The target is the MH1 domain of rat Mothers against decapentaplegic homolog 7 (Smad7).

Target sequence: KAVRGAKGHHHPHPPSSGAGAAGGAEADLKALTHSVLKKLKERQLELLLQAVESRGGTRTACLLLPGRLDCRLGPGAPASAQPAQPPSSYSLPLLLCKVFRWPDLRHSSEVKRLCCCESYGKINPELVCCNPHHLSRLCELESP

Starting minibinder: QKKKKKKSAEEMEEELLDWLERVGLSKRTQRYIIRLMRIFWMVHGGAGARWWWEFFREIAENLQ

Folding the sequences together gives this model.
Amino acid sequence: KAVRGAKGHHHPHPPSSGAGAAGGAEADLKALTHSVLKKLKERQLELLLQAVESRGGTRTACLLLPGRLDCRLGPGAPASAQPAQPPSSYSLPLLLCKVFRWPDLRHSSEVKRLCCCESYGKINPELVCCNPHHLSRLCELESP
Amino acid sequence: QKKKKKKSAEEMEEELLDWLERVGLSKRTQRYIIRLMRIFWMVHGGAGARWWWEFFREIAENLQ
Repeated sequence: KAVRGAKGHHHPHPPSSGAGAAGGAEADLKALTHSVLKKLKERQLELLLQAVESRGGTRTACLLLPGRLDCRLGPGAPASAQPAQPPSSYSLPLLLCKVFRWPDLRHSSEVKRLCCCESYGKINPELVCCNPHHLSRLCELESP
Repeated sequence: QKKKKKKSAEEMEEELLDWLERVGLSKRTQRYIIRLMRIFWMVHGGAGARWWWEFFREIAENLQ
């Protein structure tokens, strides 16, 4: 009997959430960015685009998104259960800053939220502002 | 792997416009996708732009 090659009858895409220290960072970034962008409604997308295209020259509104859009905190991961994710994962606001403003951004310590933002000073809000121009980068010498 | 074929901005934009024509999205949605493409090109360069096309197409479908 000729044998048929088993041609990917099982090809579930297992999670690629491997937190590779160097090699996986770009893949994580793209997966998280895709997850965020596909959830945006037209108004949210317009806000994001206006903010990025303005390059900070025009004040733009907060882009409030659920803090649980991280791929690890998607459908079932309770924040209270605290699966202490390593520092290698990005929060939503940091992710959008990296994708749309500073591709070399690495840590939340490099940015500071502006006081005009609704998320300023809040701890774990249900909705968090992800407008990239509501954070500034500390390595820039130009002060806001 | 040996050499990355460098696609010009023209080739990528033409590819996107061709796709947008086939799908029949509204003009406003088409404009959003083009704006995203330009921003990603400026921030990430052309080397990764093809990978982002798939994301842009899925985003456009969500905007319908």

All structures and binding effects described here are computed rather than measured.

The first variant carries three binder mutations: Met12Leu, Phe55Val and Ile59Val. Met12, in helix 1, has no stable target contact, while in helix 3 Phe55 rests against target Lys30 and His34, and Ile59 against target Leu37. Predicted affinity increases, and this variant becomes the baseline. Val55 keeps the His34 contact and Val59 keeps Leu37, although binder Phe40 loses its target contacts. Smaller side chains may let helix 3 settle better, but no single mutation can take the credit.

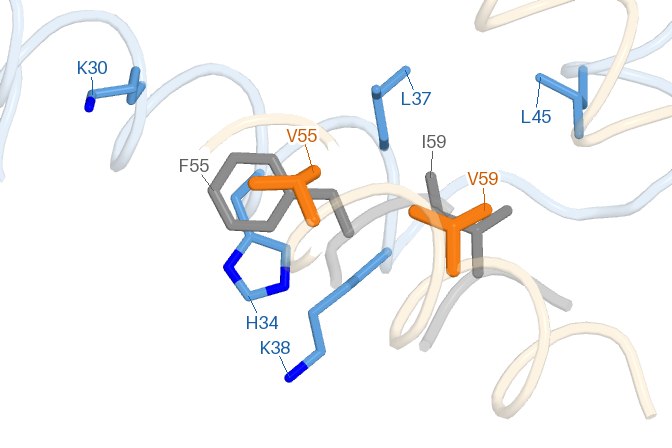
Phe55Val and Ile59Val, with old side chains gray, new ones orange, and target Lys30, His34 and Leu37 among the residues in blue. Dashes in these pictures mark polar contacts in a single prediction; the text goes by what most predictions agree on, which may be fewer bonds.

Tyr32Arg replaces a helix 2 tyrosine that hydrogen-bonds to target Glu42 and Glu46 and lies against Leu45 and Leu49. The variant underperforms in silico by a wide margin. Arg32 forms salt bridges with both glutamates, but binder Arg28 switches from Glu42 to Glu46, and binder Arg35 loses Glu46. In this setting, the arginines may be competing for the same partners.

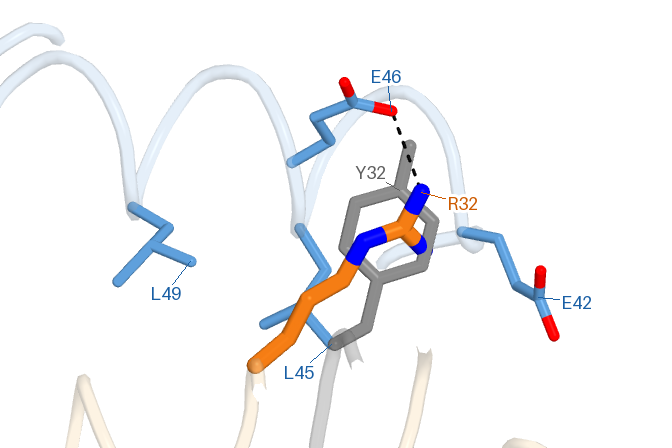
Tyr32Arg beside target Glu42, Leu45, Glu46 and Leu49.

Farther along helix 2, Val43Ile enlarges a residue touching target Phe100, Arg101 and Pro103. Predicted affinity is essentially unchanged, so valine stays. Isoleucine retains Phe100 and Pro103, suggesting that the extra carbon fits but adds little.

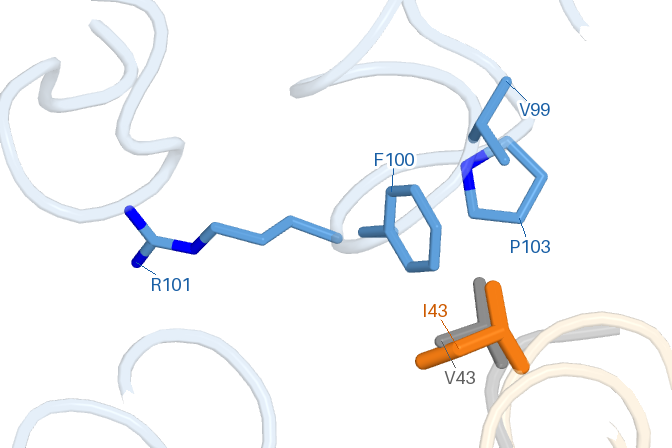
Val43Ile with target Val99, Phe100, Arg101 and Pro103.

Glu58Asp shortens a helix 3 side chain that touches and hydrogen-bonds to target His34. It outperforms the baseline in silico and is carried forward. Aspartate makes the same contacts, which leaves the gain unexplained.

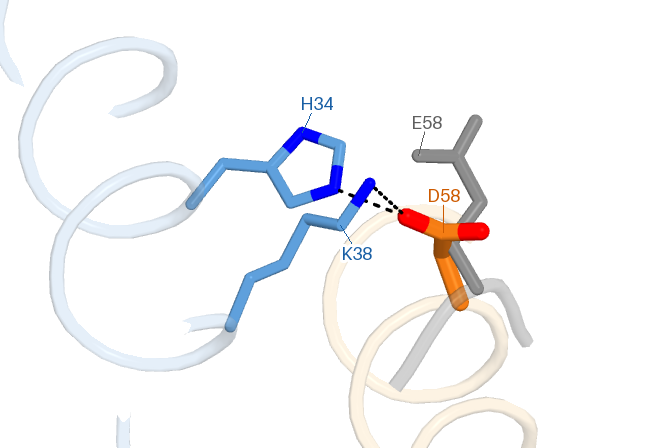
Glu58Asp near target His34 and Lys38.

The next variant pairs Phe40Leu with Glu54Leu. In the baseline, Phe40 of helix 2 has no consistent target contact, and Glu54 of helix 3 only grazes target Lys30. Predicted affinity increases, and both mutations are kept. The binder shifts position, with Leu40 meeting target Phe100 and Leu54 brushing target His34. Leucine may fit beside Phe100 more easily than a rigid ring, though either mutation could be responsible.

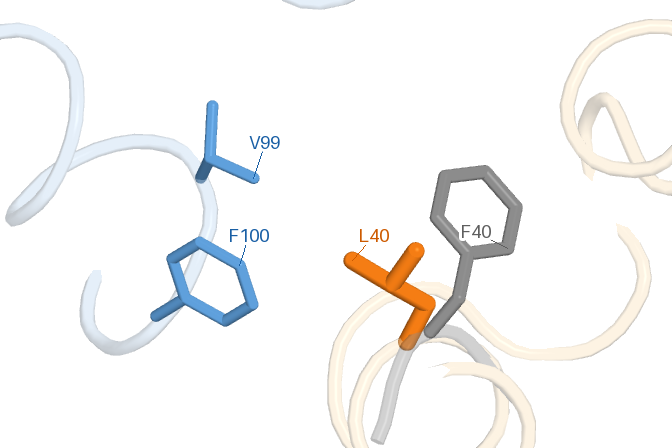
Phe40Leu near target Val99 and Phe100, with the old binder overlaid on the new pose.

Asp58Thr and Asn62Glu alter two polar residues of helix 3, which hydrogen-bond to target His34 and the backbone of target Lys38, respectively. This pair underperforms in silico. Thr58 keeps its hydrogen bond but no longer nestles against His34, while Glu62 touches Lys38 without the backbone bond. Either loss could contribute.

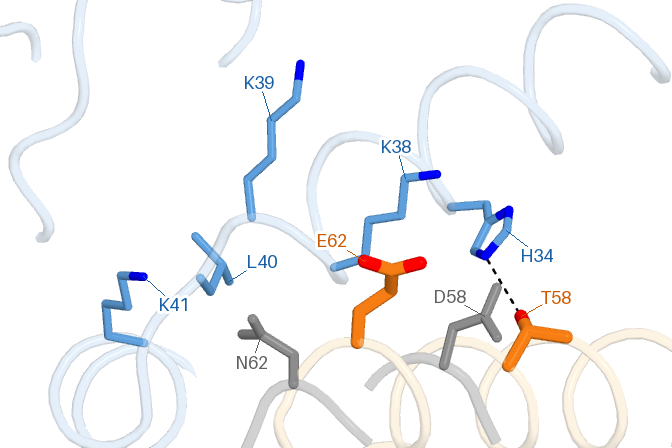
Asp58Thr and Asn62Glu with target His34 and Lys38 through Lys41.

Arg28Lys, His44Ala and Gly48Met come together. Arg28 forms a salt bridge with target Glu42, His44 hydrogen-bonds to the backbone of target Val99 and touches Pro103, and the loop residue Gly48 has no lasting contact. Predicted affinity decreases sharply. Met48 reaches target Lys30, but Lys28 only skims target Glu46 and Ala44 loses contact. Giving up two polar anchors at once is a plausible cause.

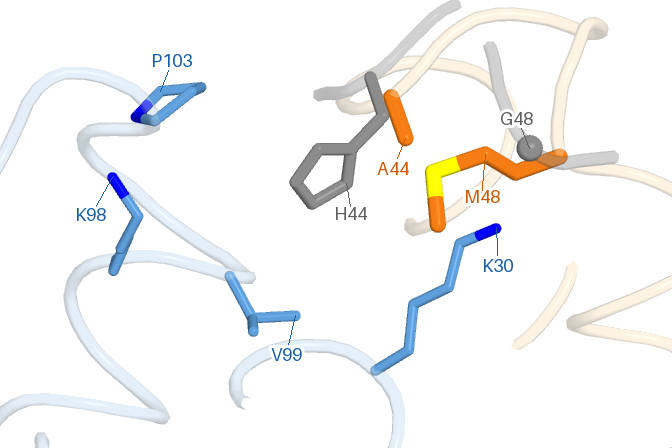
His44Ala and Gly48Met with target Lys30, Lys98, Val99 and Pro103.

Tyr32Phe removes the hydroxyl that bonds to target Glu42 and Glu46. The variant roughly matches the baseline in silico and is not adopted. The ring still lies against both glutamates and target Leu45 and Leu49, so the hydroxyl appears dispensable. New contacts between the two chains' N-termini complicate that reading.

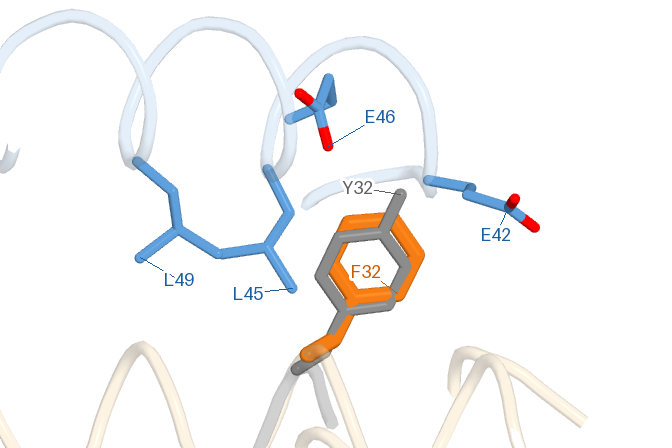
Tyr32Phe beside target Glu42, Leu45, Glu46 and Leu49.

Tyr32Arg returns, now with Lys27Arg. Tyr32 spans the same target glutamates and leucines, whereas Lys27, also in helix 2, has no stable partner on the target. Predicted affinity holds about level, and the baseline stands. Arg32 again bridges to target Glu42 and Glu46, Arg27 makes no steady contact, and binder Trp51 gains a hydrogen bond to target Glu26. The cost of Arg32 seems to depend on context, since both the baseline and the accompanying mutation differ from before.

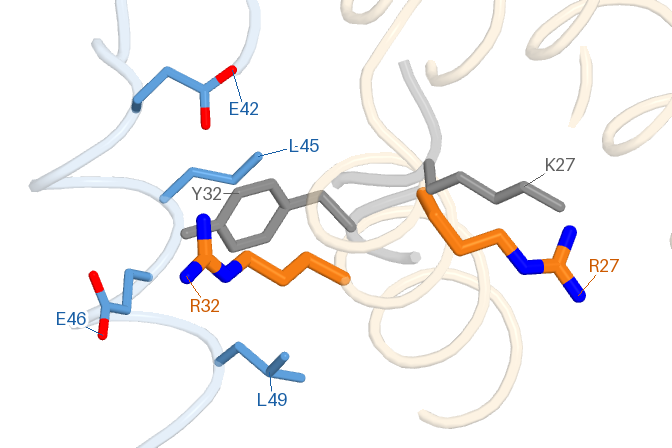
Tyr32Arg and Lys27Arg with target Glu42, Leu45, Glu46 and Leu49.

Arg35Glu and His44Met both change helix 2. Arg35 forms salt bridges with target Glu46 and Glu53 and touches Leu49, while His44 engages target Val99 and Pro103. In silico, the result is about even, and neither is kept. Glu35 retains Leu49 but sits near the like charge of Glu53, and Met44 settles against target Leu29, Lys30 and Val99. Added nonpolar contact may offset the poorer electrostatics.

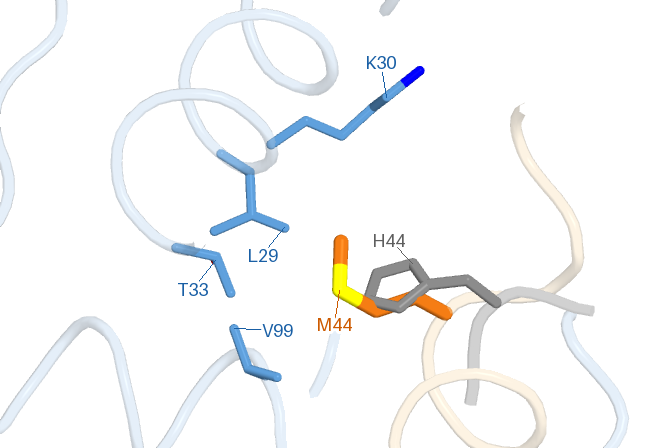
His44Met with target Leu29, Lys30, Thr33 and Val99, the old binder overlaid on the new pose.

Trp51Phe trims a helix 3 aromatic that lies against target Lys30 and His34. This variant outperforms in silico and becomes the baseline. Phe51 keeps both contacts, while binder Leu36 gains target Leu45 and binder Ile39 loses target Glu53. The smaller ring may do the same job while letting the helices seat more comfortably.

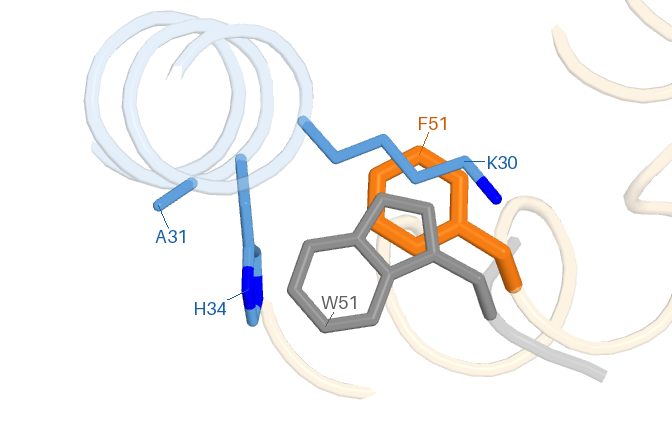
Trp51Phe next to target Lys30, Ala31 and His34.

Thr29Ala removes a helix 2 hydroxyl that, in this baseline, hydrogen-bonds to target Glu42. A large decrease in predicted affinity follows. Ala29 has no steady contact, and binder Leu36 and Leu40 lose target Leu48 and Val99, respectively. Binder Tyr32 picks up a bond to Glu42 without rescuing the variant, which suggests that threonine helps position the whole helix.

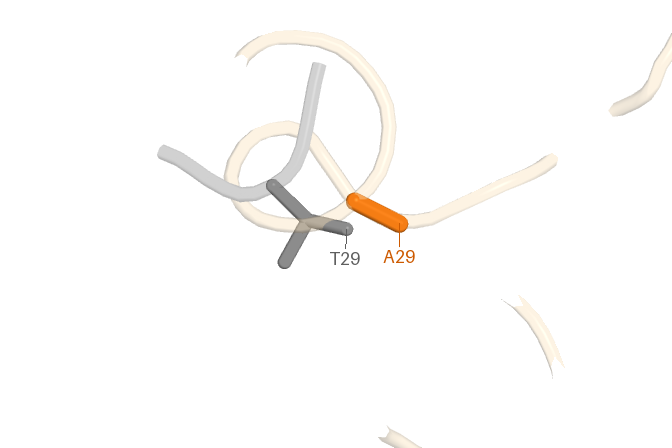
Thr29Ala, with the old binder overlaid on the new pose and no target residue near enough to draw.

Trp19Phe changes a helix 1 residue with no stable target contact. Predicted affinity increases slightly, and the mutation joins the baseline. Phe19 makes no such contact either, so the interface offers no explanation.

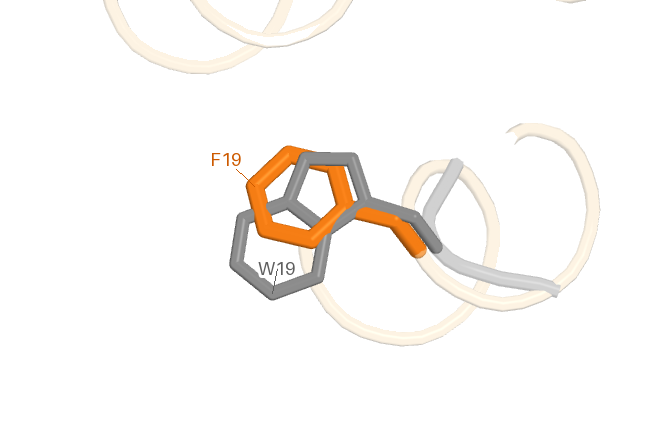
Trp19Phe, with no target residue close enough to show.

Asp58Glu restores the longer acid where aspartate now hydrogen-bonds to target His34 and touches Lys38. Predicted affinity barely moves, so aspartate remains. Glu58 keeps the hydrogen bond and leans on His34 instead of Lys38. The earlier advantage of aspartate apparently depends on the surrounding design.

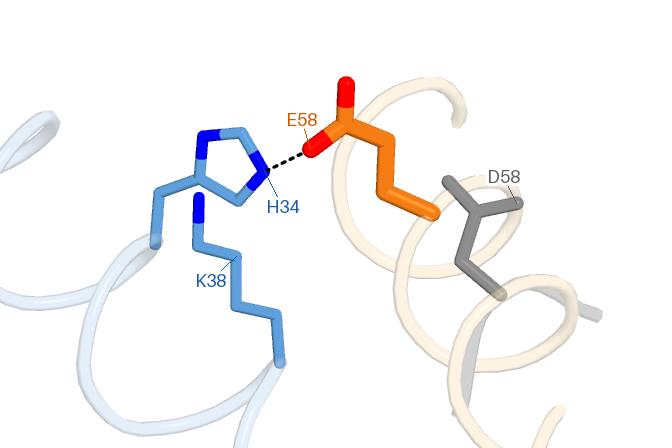
Asp58Glu near target His34 and Lys38.

Asn62Tyr and Leu63Arg alter the end of helix 3, where Asn62 bonds to the backbone of target Lys38 and Leu63 touches target Lys41 and Glu42. The variant strongly underperforms in silico. Tyr62 rests on Lys38 without that bond, and Arg63 bonds to the backbone of target Leu40 and touches target Leu45. Binder Phe51 and Val55 both lose target His34, so the bulkier pair may displace the helix.

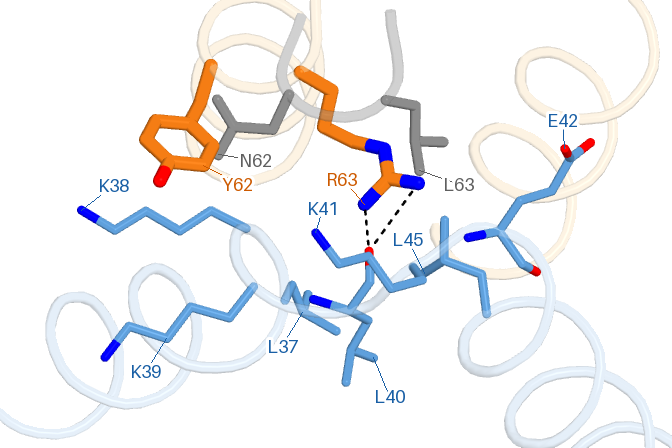
Leu63Arg and Asn62Tyr with target Leu37 through Glu42 and Leu45.

Val43Arg is combined with Phe51Trp. Val43 sits against target Phe100 and Pro103, and Phe51 against target Lys30 and His34. Predicted affinity decreases. Arg43 bonds to the Phe100 backbone but loses Pro103 and approaches target Arg55, while Trp51 adds target Ala31. Charge repulsion may contribute, as may undoing the earlier gain at position 51.

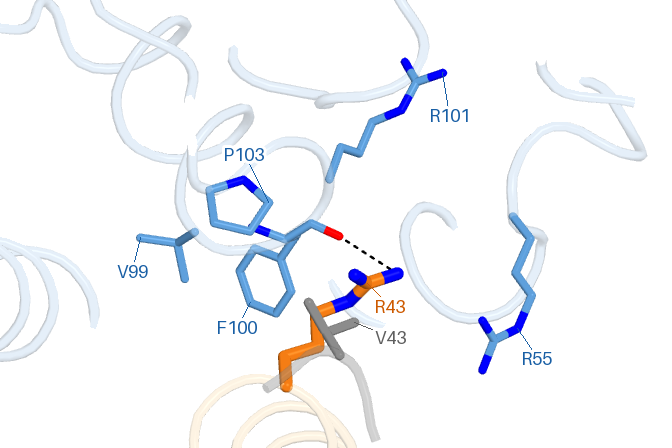
Val43Arg with target Arg55, Val99, Phe100, Arg101 and Pro103.

Another variant combines Ser26Tyr, Leu40Val and Leu63Asp. The binder's loop residue Ser26 grazes target Glu42, its Leu40 touches target Val99 and Phe100, and its Leu63 touches target Lys41 and Glu42. Predicted affinity decreases steeply. The binder shifts, Tyr26 and Asp63 make no stable contacts, and Val40 keeps only Phe100. Binder Thr29 also loses its bond to Glu42. Reduced nonpolar contact and a new negative charge near an acidic surface are possible causes that cannot be separated here.

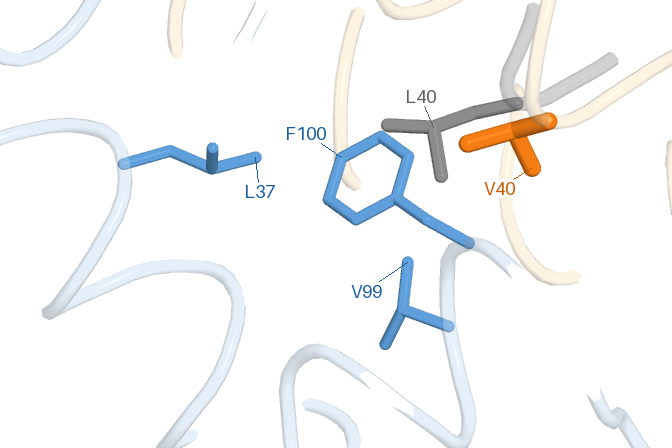
Leu40Val with target Leu37, Val99 and Phe100.

The best design carries Met12Leu, Trp19Phe, Phe40Leu, Trp51Phe, Glu54Leu, Phe55Val, Glu58Asp and Ile59Val. It far outperforms the starting binder in silico, and its interface is predicted with confidence.

Final sequence: QKKKKKKSAEELEEELLDFLERVGLSKRTQRYIIRLMRILWMVHGGAGARFWWLVFRDVAENLQ

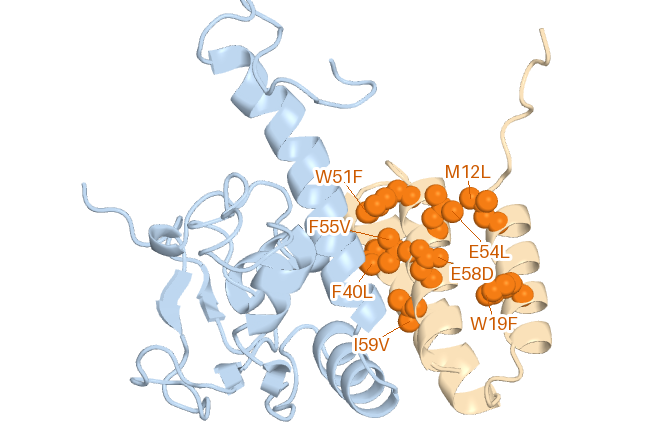
The final complex, with the target pale blue, the binder pale orange and the mutated side chains as orange spheres.

The predictions favor a binder that engages this target through two helices, with moderately sized nonpolar side chains flanked by polar anchors. On binder helix 2, Leu36, Ile39, Leu40 and Val43 cover the hydrophobic surface formed by target Leu45, Leu48, Leu49, Val52, Val99, Phe100 and Pro103. Binder Arg28 and Thr29 hold target Glu42, with the threonine best supported by a single mutation. Binder Arg35 pairs with target Glu53 and binder His44 bonds to the target backbone, although these two can be replaced together at little predicted cost. Position 32 accepts tyrosine or phenylalanine, whereas arginine is unreliable.

On helix 3, the predictions favor phenylalanine over tryptophan at 51, against target Lys30 and His34. Valines at 55 and 59 suit the surface around target Leu37, and an acid at 58 suits His34. Binder Asn62 supplies a backbone hydrogen bond and Leu63 adds nonpolar contact. The computed results argue against removing the hydroxyl at 29 and, less certainly because the mutations came in groups, against charges at 43 or 63, replacing Asn62, or giving up the anchors at 28 and 44 together.